# Nanobody mutations against a DUF3168 domain-containing protein

Target, a DUF3168 domain-containing protein: MSYTSGAALQAAVFDLLSGDAALGALLDGGIHDAPVPGTPSGSHVFLGPEDVIDRSDASGPGSEHRFTVSIVSDAPGFRRAKEIAARIGAILPEAPLALSEGRLVGLWFDRAQARRIEGGAVRRIDLRFRARIEG

Starting nanobody, numbered sequentially along its chain: EVQLLESGGGLVQPGGSLRLSCAASGRTFRIPIMAWFRQAPGKERELVSEIVLGFLIEYADSVKGRFTISRDNSKNTLYLQMNSLKPEDTAVYYCNAIRITLATESEYWGQGTLVTVSS

Backbone model:
């Protein structure tokens, strides 16, 4: 059985971010498509949970995907985490993602939220995106 | 091809307030980072406040609690509300923007607006 359009989107986002040299230069822990146990040191990006909403119409199948890209960093202050967020928030919307299934109609940045975790030692920024996929 | 124009500077007494504006024109889409810097005579330019993606804000320690940055994307305008001004806030204030695309990253500066805090 084939993967869903959500799996295709997740893979395409992972490939885009992993292939971006400027983003790679900001990260010392890498990009992950699943949570890593514990609190890893350094600056990391995680692809978070995805909500899928059926948006099929008379023209055919379609869906809306809402997903989070999370930045976690133990660097002092929020400067490094904000640099990473700025890069992702700028390059991911309207990126020409090649999906293995379905066709990306659009991808949009919704909002960002920052917080401290681990008693203030670690900064987390969550970037929320919305994508529309047909087929 | 992004142009930044600051306004709102002037002379104000200690304890007073000013509101700076920075109007962006030209290719104003995909500007994830906007900021205010200042440069006092004989000093290096320093970051005052930064707003990333319209949500993520940072302030220099010396202005926390007194200054508020905000951005109106519909008007392509960045603001700095400066309250409880002190003589050490005297400087030329510069608007800064960083435009980021897959291909390029470009930094833009305004001409600056003078703020003088004096009796």
């Amino acid at each position: 059985m084939s993967y869903t359009s959500g799996a295709a989107l997740q893979a395409a986002v992972f490939d885009l971010l992993s292939g971006d040299a400027a983003l790679g230069a900001l990260l010392d822990g890498g990009i992950h498509d699943a949570p890593v146990p514990g609190t890893p040191s350094g600056s990391h990006v995680f692809l978070g949970p995805e909500d899928v909403i059926d948006r099929s119409d008379a023209s055919g199948p379609g869906s809306e995907h809402r997903f989070t890209v999370s930045i976690v960093s133990d660097a002092p202050g929020f400067r490094r985490a904000k640099e990473i967020a700025a890069r992702i928030g700028a390059i991911l919307p309207e990126a020409p993602l090649a999906l293995s299934e379905g066709r990306l109609v659009g991808l949009w940045f919704d909002r960002a939220q920052a917080r401290r975790i681990e008693g203030g030692a670690v900064r987390r920024i969550d970037l929320r995106f919305r994508a529309r996929i047909e087929g | 091809e992004v142009q930044l124009l600051e306004s709102g500077g002037g002379l104000v007494q200690p304890g007073g307030s000013l509101r700076l504006s920075c109007a962006a024109s030209g290719r104003t889409f995909r500007i994830p980072i906007m900021a205010w810097f200042r440069q006092a005579p004989g000093k290096e330019r320093e970051l005052v406040s930064e707003i990333v993606l319209g949500f993520l804000i940072e302030y220099a320690d010396s202005v926390k609690g007194r200054f508020t940055i905000s951005r109106d994307n519909s008007k392509n305008t960045l603001y700095l509300q400066m309250n409880s001004l002190k003589p050490e806030d005297t400087a030329v204030y510069y608007c800064n923007a960083i435009r980021i695309t897959l291909a390029t990253e470009s930094e833009y500066w305004g001409q600056g607006t003078l703020v003088t805090v004096s009796s």

All structures and binding effects here are computed, and only experiments could confirm them.

## Trial 1: P32→A + E58→D + E107→D

The nanobody's P32 (CDR1) rests on target helix residues A86 and A90, E58 (CDR2) forms a salt bridge with target K82, and E107 (CDR3) has no lasting contact. What happens when all three shrink?

Predicted affinity increases, and these mutations carry forward. D58 keeps the bridge, A32 only grazes the helix, and D107 stays free. The contacts do not explain the gain.

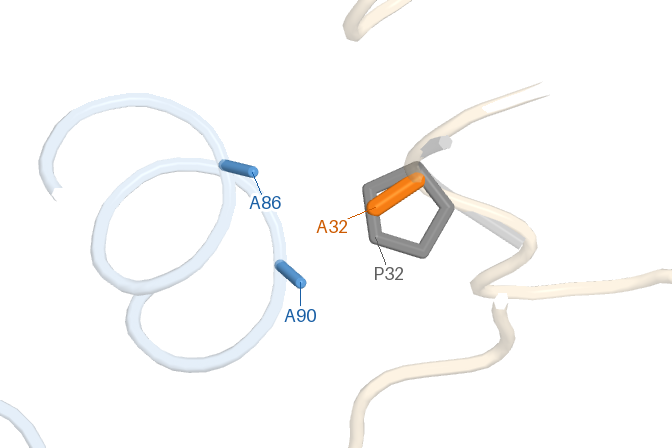
P32→A beside target A86 and A90, with the old side chain gray, the new one orange and target residues blue. Here and below, any dashes link polar atoms that lie close in one sampled model; the text counts only contacts that most of the models share.

## Trial 2: F29→D + L56→I

F29 (CDR1) makes no consistent contact, while L56 (CDR2) lies against target K82, A112, Q113 and I125. How do an acid and a leucine isomer fare here?

The pair increases predicted affinity and joins the best design so far. D29 remains unengaged, and I56 trades target Q113 for A114. Its branching may fit better between helix and strands, though either mutation could be responsible.

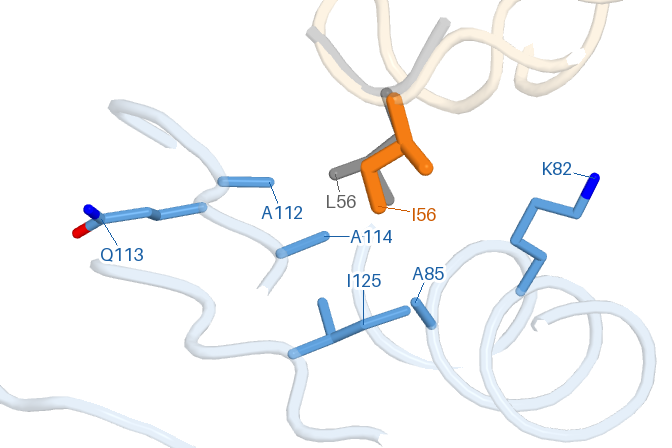
L56→I among target K82, A112, Q113, A114 and I125.

## Trial 3: A32→P + I100→L + L102→I

A32 skims target A86 and A90. In CDR3, I100 sits against target A86, R87 and A90, and L102 against I91. What if proline returns and the CDR3 residues swap identities?

Predicted affinity decreases sharply, and the complex cannot be placed reliably. The swap preserves hydrophobicity, so shape may matter along this helix, although the proline could also contribute.

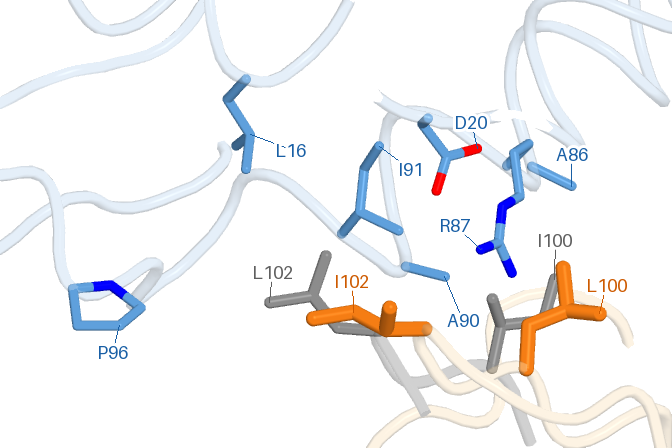
I100→L and L102→I near target A86, R87, A90 and I91.

## Trial 4: D58→G + T101→K + L102→A

D58 pairs with target K82, T101 hydrogen-bonds to target R87 through the backbone, and L102 covers target I91. What do glycine, lysine and alanine bring?

The result is a large decrease in predicted affinity, with no trustworthy binding geometry. Plausibly, losing the acid and trimming the leucine remove useful contacts, while lysine adds positive charge near the target's arginine.

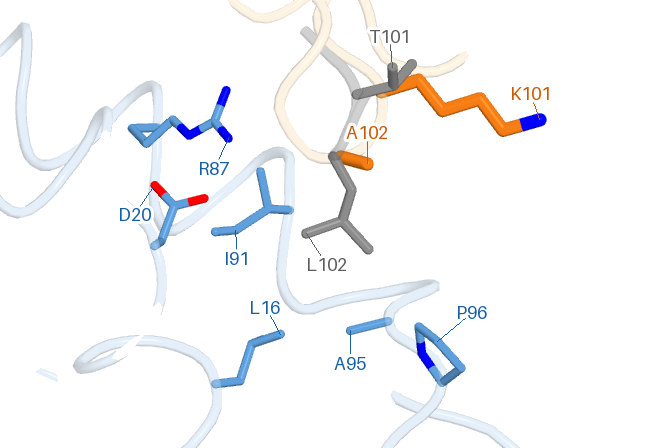
T101→K and L102→A, overlaid on the earlier design's pose, near target R87 and I91.

## Trial 5: E50→Y + I100→P

E50 (CDR2) also forms a salt bridge with target K82, and I100 lies along target A86, R87 and A90. How does the interface respond to these two rings?

Predicted affinity decreases steeply, leaving the arrangement uncertain. Tyrosine cannot supply the negative charge, and proline restricts the backbone, which may distort CDR3.

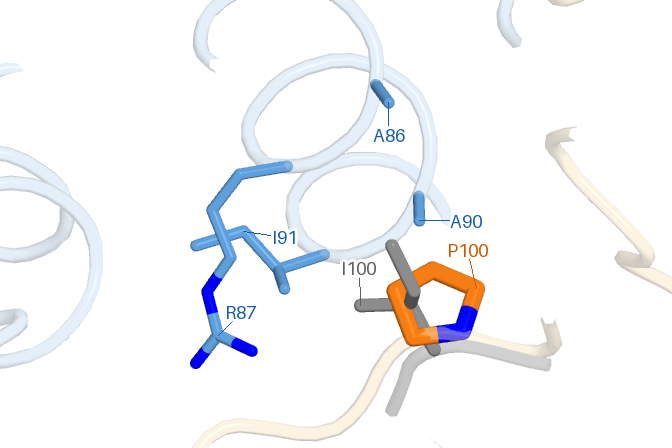
I100→P, overlaid on the earlier design's pose, beside target A86, R87, A90 and I91.

## Trial 6: A32→P + F55→Y

A32 lightly brushes target A86 and A90, while F55 (CDR2) spreads over the target strand from F109 to A112. What follows from restoring proline and adding a hydroxyl?

Predicted affinity decreases. P32 regains its helix contacts and Y55 hydrogen-bonds to the backbone of target D110, but the nanobody's E105 loses its salt bridge with target R87. New contacts alone evidently do not ensure a gain, and neither mutation can be singled out.

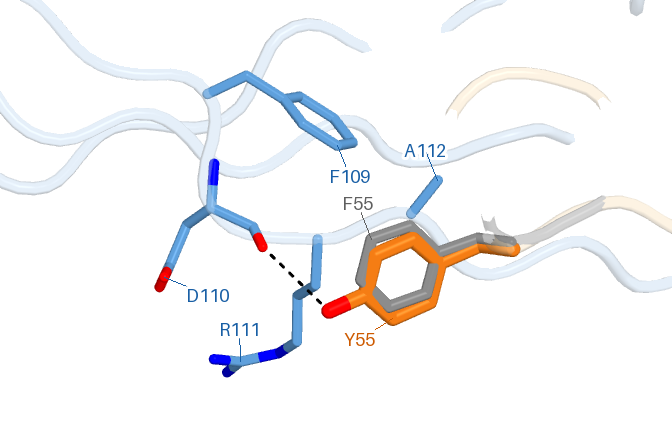
F55→Y over target F109, D110, R111 and A112.

## Trial 7: F55→M + L102→N

F55 covers target F109 through A112, and L102 meets target I91. What is the effect of a flexible chain at the first site and an amide at the second?

A large decrease in predicted affinity follows, and no dependable complex emerges. Methionine lacks a flat face to lay on the strand, and asparagine is probably a poor partner for the nonpolar I91.

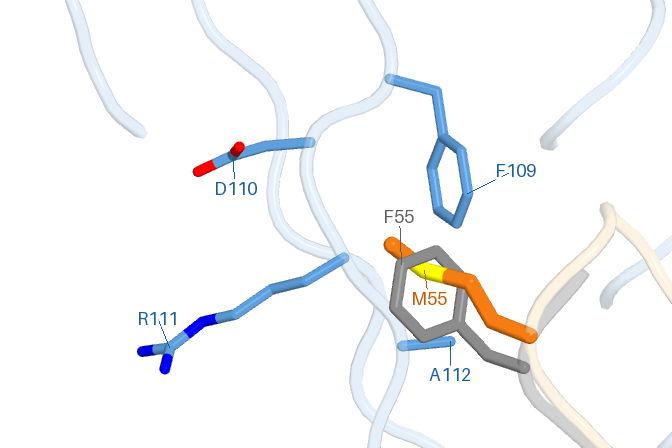
F55→M beside target F109, D110, R111 and A112.

## Trial 8: E50→Y + F55→V + L102→V

E50 pairs with target K82, F55 spans target F109 through A112, and L102 touches target I91. How do a tyrosine and two valines compare?

Predicted affinity decreases. Y50 touches K82 without a salt bridge, and V55 reaches only F109. V102 contacts target I91 and E94 and makes backbone hydrogen bonds with R87 and E94.

Elsewhere, the nanobody's L53 loses target A85, I56 loses target K82 and A114, and framework K64 approaches the like-charged target R116. The CDR2 losses probably outweigh the CDR3 gains. Since Y50 still permits a defined complex here, I100→P becomes the likelier culprit in trial 5.

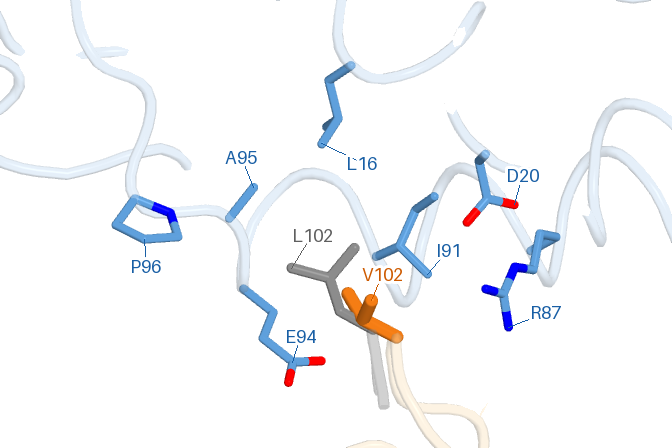
L102→V near target R87, I91 and E94.

## Trial 9: F55→H + I100→H

F55 lies on target F109 through A112, and I100 on target A86, R87 and A90. What does histidine do in both places?

Predicted affinity decreases greatly, and the binding mode is unresolved. Histidine's polar ring may cover the strand less well than phenylalanine and suit the helix's alanines less well than isoleucine.

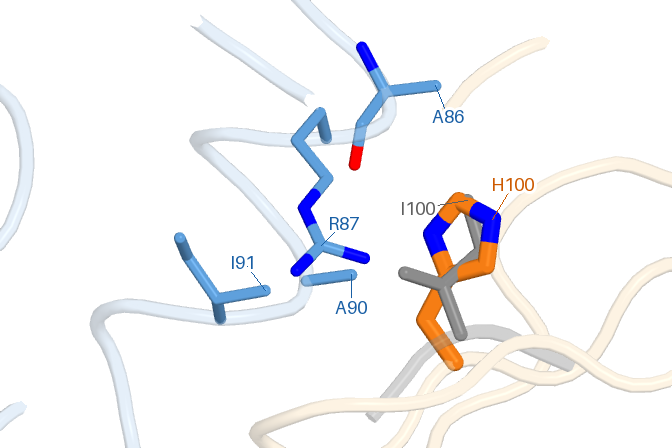
I100→H, overlaid on the earlier design's pose, near target A86, R87, A90 and I91.

## Trial 10: D58→N + L102→M

D58 forms its bridge with target K82, and L102 leans on target I91. How do replacements of similar size perform?

They decrease predicted affinity sharply, with no reliable placement. Asparagine keeps aspartate's shape but not its charge, suggesting that the charge matters, though methionine's flexibility could also carry a cost.

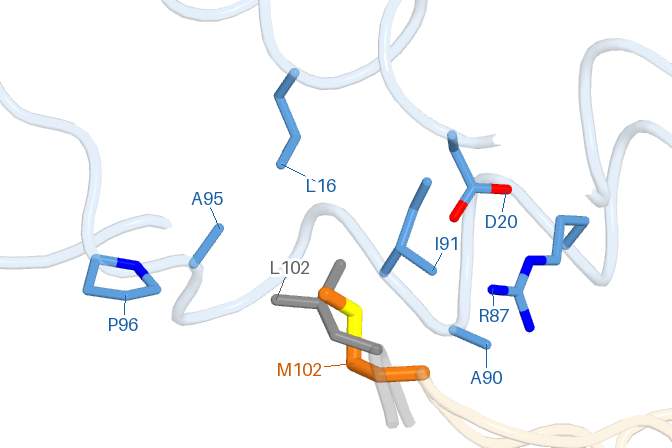
L102→M near target R87, I91, A95 and P96.

## Trial 11: L53→I + D58→L + L102→V

L53 (CDR2) nestles between target helix residues A85, A86 and G89 and strand residue F109. D58 pairs with target K82, and L102 touches target I91. What does this all-aliphatic set do?

Predicted affinity decreases by a wide margin, and the geometry is uncertain. V102 allows a defined complex in trial 8, so suspicion falls more on the lost acid or the altered branching at 53.

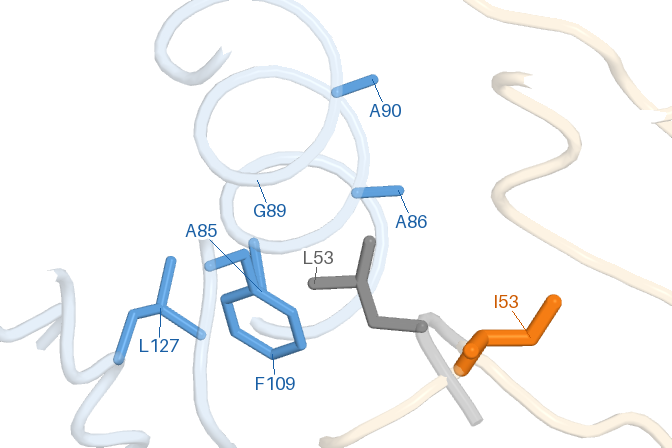
L53→I, overlaid on the earlier design's pose, among target A85, A86, G89 and F109.

## Trial 12: V52→Y + F55→M

V52 (CDR2) contacts target K82 and A86, and F55 covers target F109 through A112. What if the aromatic ring moves from position 55 to 52?

The decrease in predicted affinity is large, and no convincing arrangement appears. Tyrosine may crowd the helix, but F55→M also features in the steep drop of trial 7 and could account for this one.

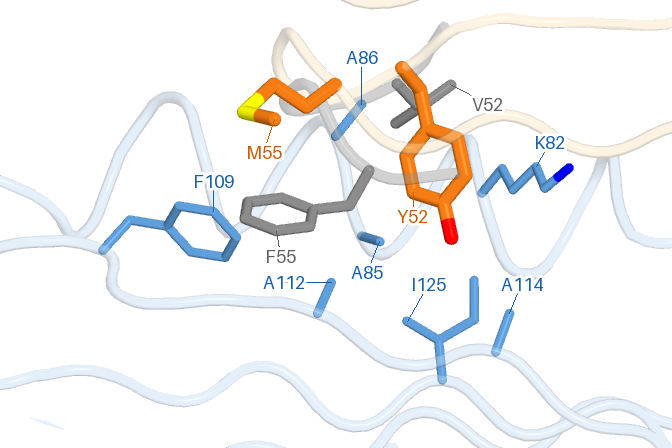
V52→Y and F55→M near target K82, A86, F109 and A112.

## Trial 13: L53→I + D58→S

L53 touches target A85, A86, G89 and F109, while D58 pairs with target K82. How does isoleucine fare alongside a small polar residue?

Predicted affinity decreases steeply, without a settled binding mode. As in trial 11, new branching at 53 coincides with lost charge at 58, so the two possible causes remain entangled.

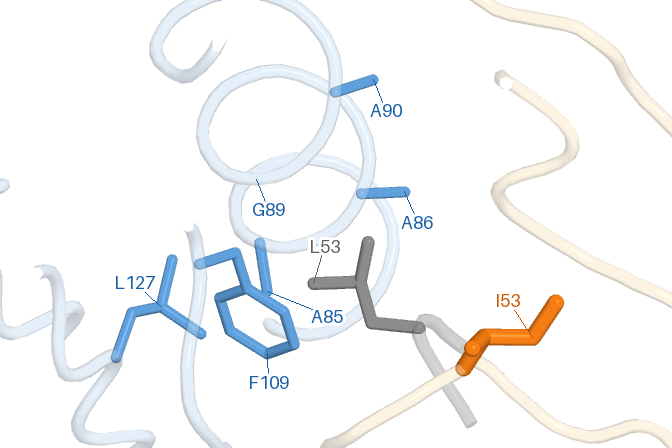
L53→I, overlaid on the earlier design's pose, beside target A85, A86, G89 and F109.

## Trial 14: V52→N + F55→N + L102→F

V52 meets target K82 and A86, F55 target F109 through A112, and L102 target I91. What comes of two amides in CDR2 and a ring in CDR3?

Predicted affinity decreases heavily, and the nanobody's position is unclear. The amides probably weaken CDR2's nonpolar face, and phenylalanine either fails to compensate or fits poorly itself.

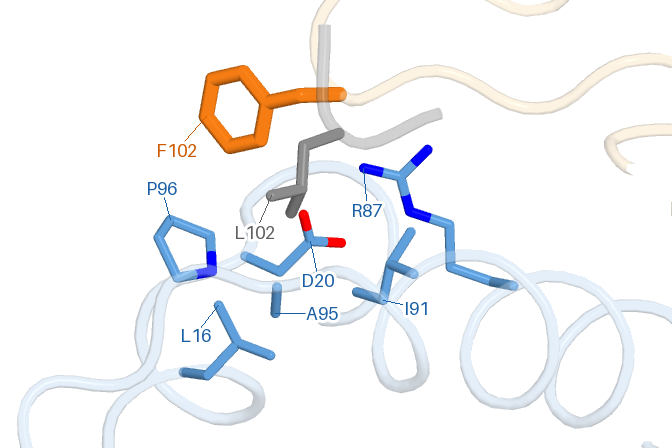
L102→F, overlaid on the earlier design's pose, near target R87, I91, A95 and P96.

## Trial 15: V52→A + D58→K + L102→K

V52 touches target K82 and A86, D58 bridges to that same lysine, and L102 covers target I91. What do an alanine and two positive charges change?

They bring a large decrease in predicted affinity and no credible complex. The new lysines may be repelled by target K82 and R87, while alanine offers less surface than valine.

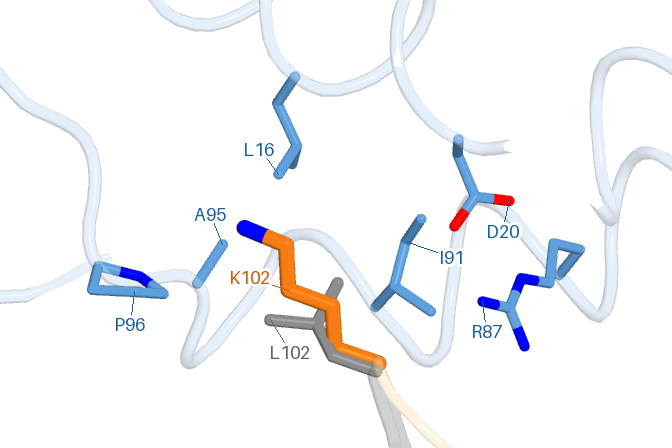
L102→K, overlaid on the earlier design's pose, near target R87, I91, A95 and P96.

## Trial 16: F55→Y + E105→Q + D107→E

F55 lies across target F109 through A112. In CDR3, E105 forms a salt bridge with target R87, and D107 is unengaged. What results from adding a hydroxyl, neutralizing one acid and lengthening another?

Predicted affinity increases, making this the best design so far. Y55 keeps the strand contacts and hydrogen-bonds to the backbone of target D110. Q105 only brushes R87, and E107 stays free.

The hydrogen bond may help, but it also forms in trial 6, so tyrosine's value probably depends on the accompanying residues. The salt bridge at 105 appears dispensable.

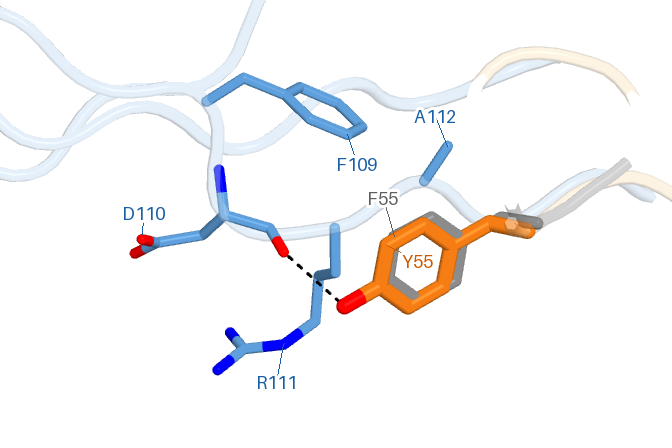
F55→Y against target F109, D110, R111 and A112.

## Trial 17: D58→S + I100→Y + L102→S

D58 now bridges to target K82 and R123, and I100 contacts target A86, R87 and A90. L102 touches target I91, E94 and A95, with a backbone hydrogen bond to E94. How do three hydroxyl-bearing replacements fare?

Predicted affinity decreases sharply, and the complex is poorly defined. The serines give up charge and nonpolar surface, and tyrosine may be too bulky against the helix.

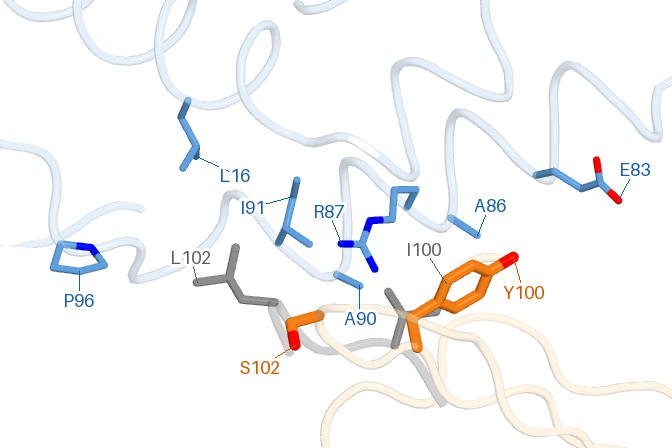
I100→Y and L102→S near target A86, R87, A90 and I91.

## Trial 18: Y55→N + D58→Q + L102→R

Y55 covers target F109 through A112 and bonds to D110's backbone. D58 pairs with target K82 and R123, and L102 engages target I91, E94 and A95. What happens with two amides and an arginine?

Predicted affinity decreases greatly. N55 touches only target R111 and A112, hydrogen-bonding to the latter's backbone. Q58 contacts K82 without any salt bridge. R102 lies against target I91 and P96 and forms a backbone hydrogen bond with R87. These contacts apparently cannot replace the lost aromatic coverage and charge pairing.

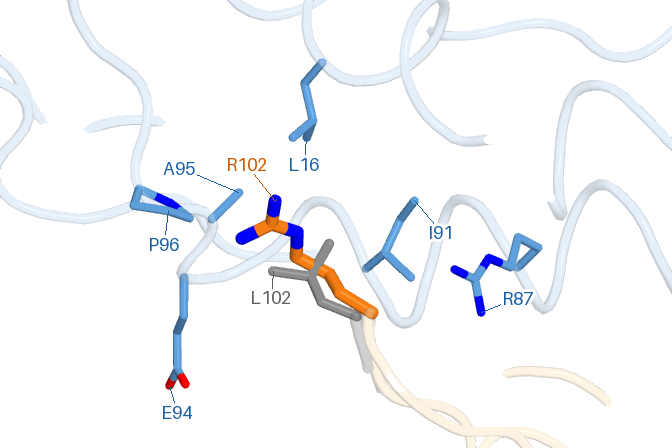
L102→R near target R87, I91, E94 and P96.

## The final design

The best design overall comes from trial 16 and carries F29→D + P32→A + F55→Y + L56→I + E58→D + E105→Q, with position 107 back at glutamate. Its predicted affinity is far higher than the starting nanobody's, and its modelled interface is moderately confident.

Final sequence: EVQLLESGGGLVQPGGSLRLSCAASGRTDRIAIMAWFRQAPGKERELVSEIVLGYIIDYADSVKGRFTISRDNSKNTLYLQMNSLKPEDTAVYYCNAIRITLATQSEYWGQGTLVTVSS

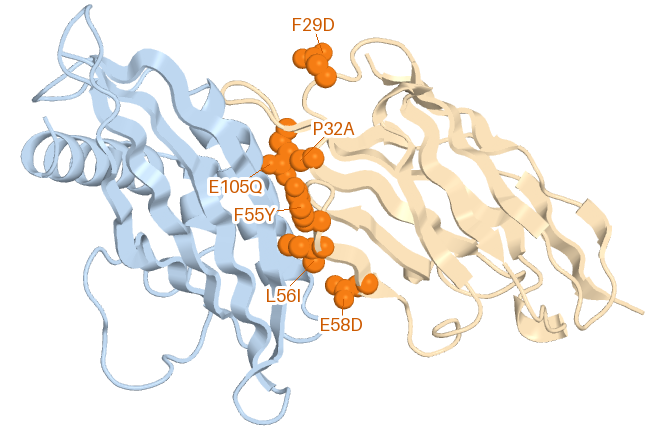
The final complex, with the target pale blue, the nanobody pale orange and side chains that differ from the start as orange spheres.

## What this target wants from a binder

The predictions favor aliphatic side chains along the target helix and toward its neighboring strands: the nanobody's V52 and I33 at target A86, L53 between G89 and F109, I56 near A114 and I125, I100 at A86 and A90, and L102 at I91. Position 55 appears to need a large aromatic ring across target F109 through A112, with tyrosine adding a hydrogen bond.

They also favor complementary charges, with acids at nanobody positions 50 and 58 facing target K82, and D58 also reaching R123. The nanobody's R30, never varied, pairs with target E94, and T101 makes a backbone hydrogen bond with target R87.

The models argue against removing those acids, adding positive charge near the target's basic residues, losing the large ring at 55, or reshaping positions 52, 53, 100 and 102, even with isomers. Because every trial combines mutations, these preferences are inferences from recurring patterns.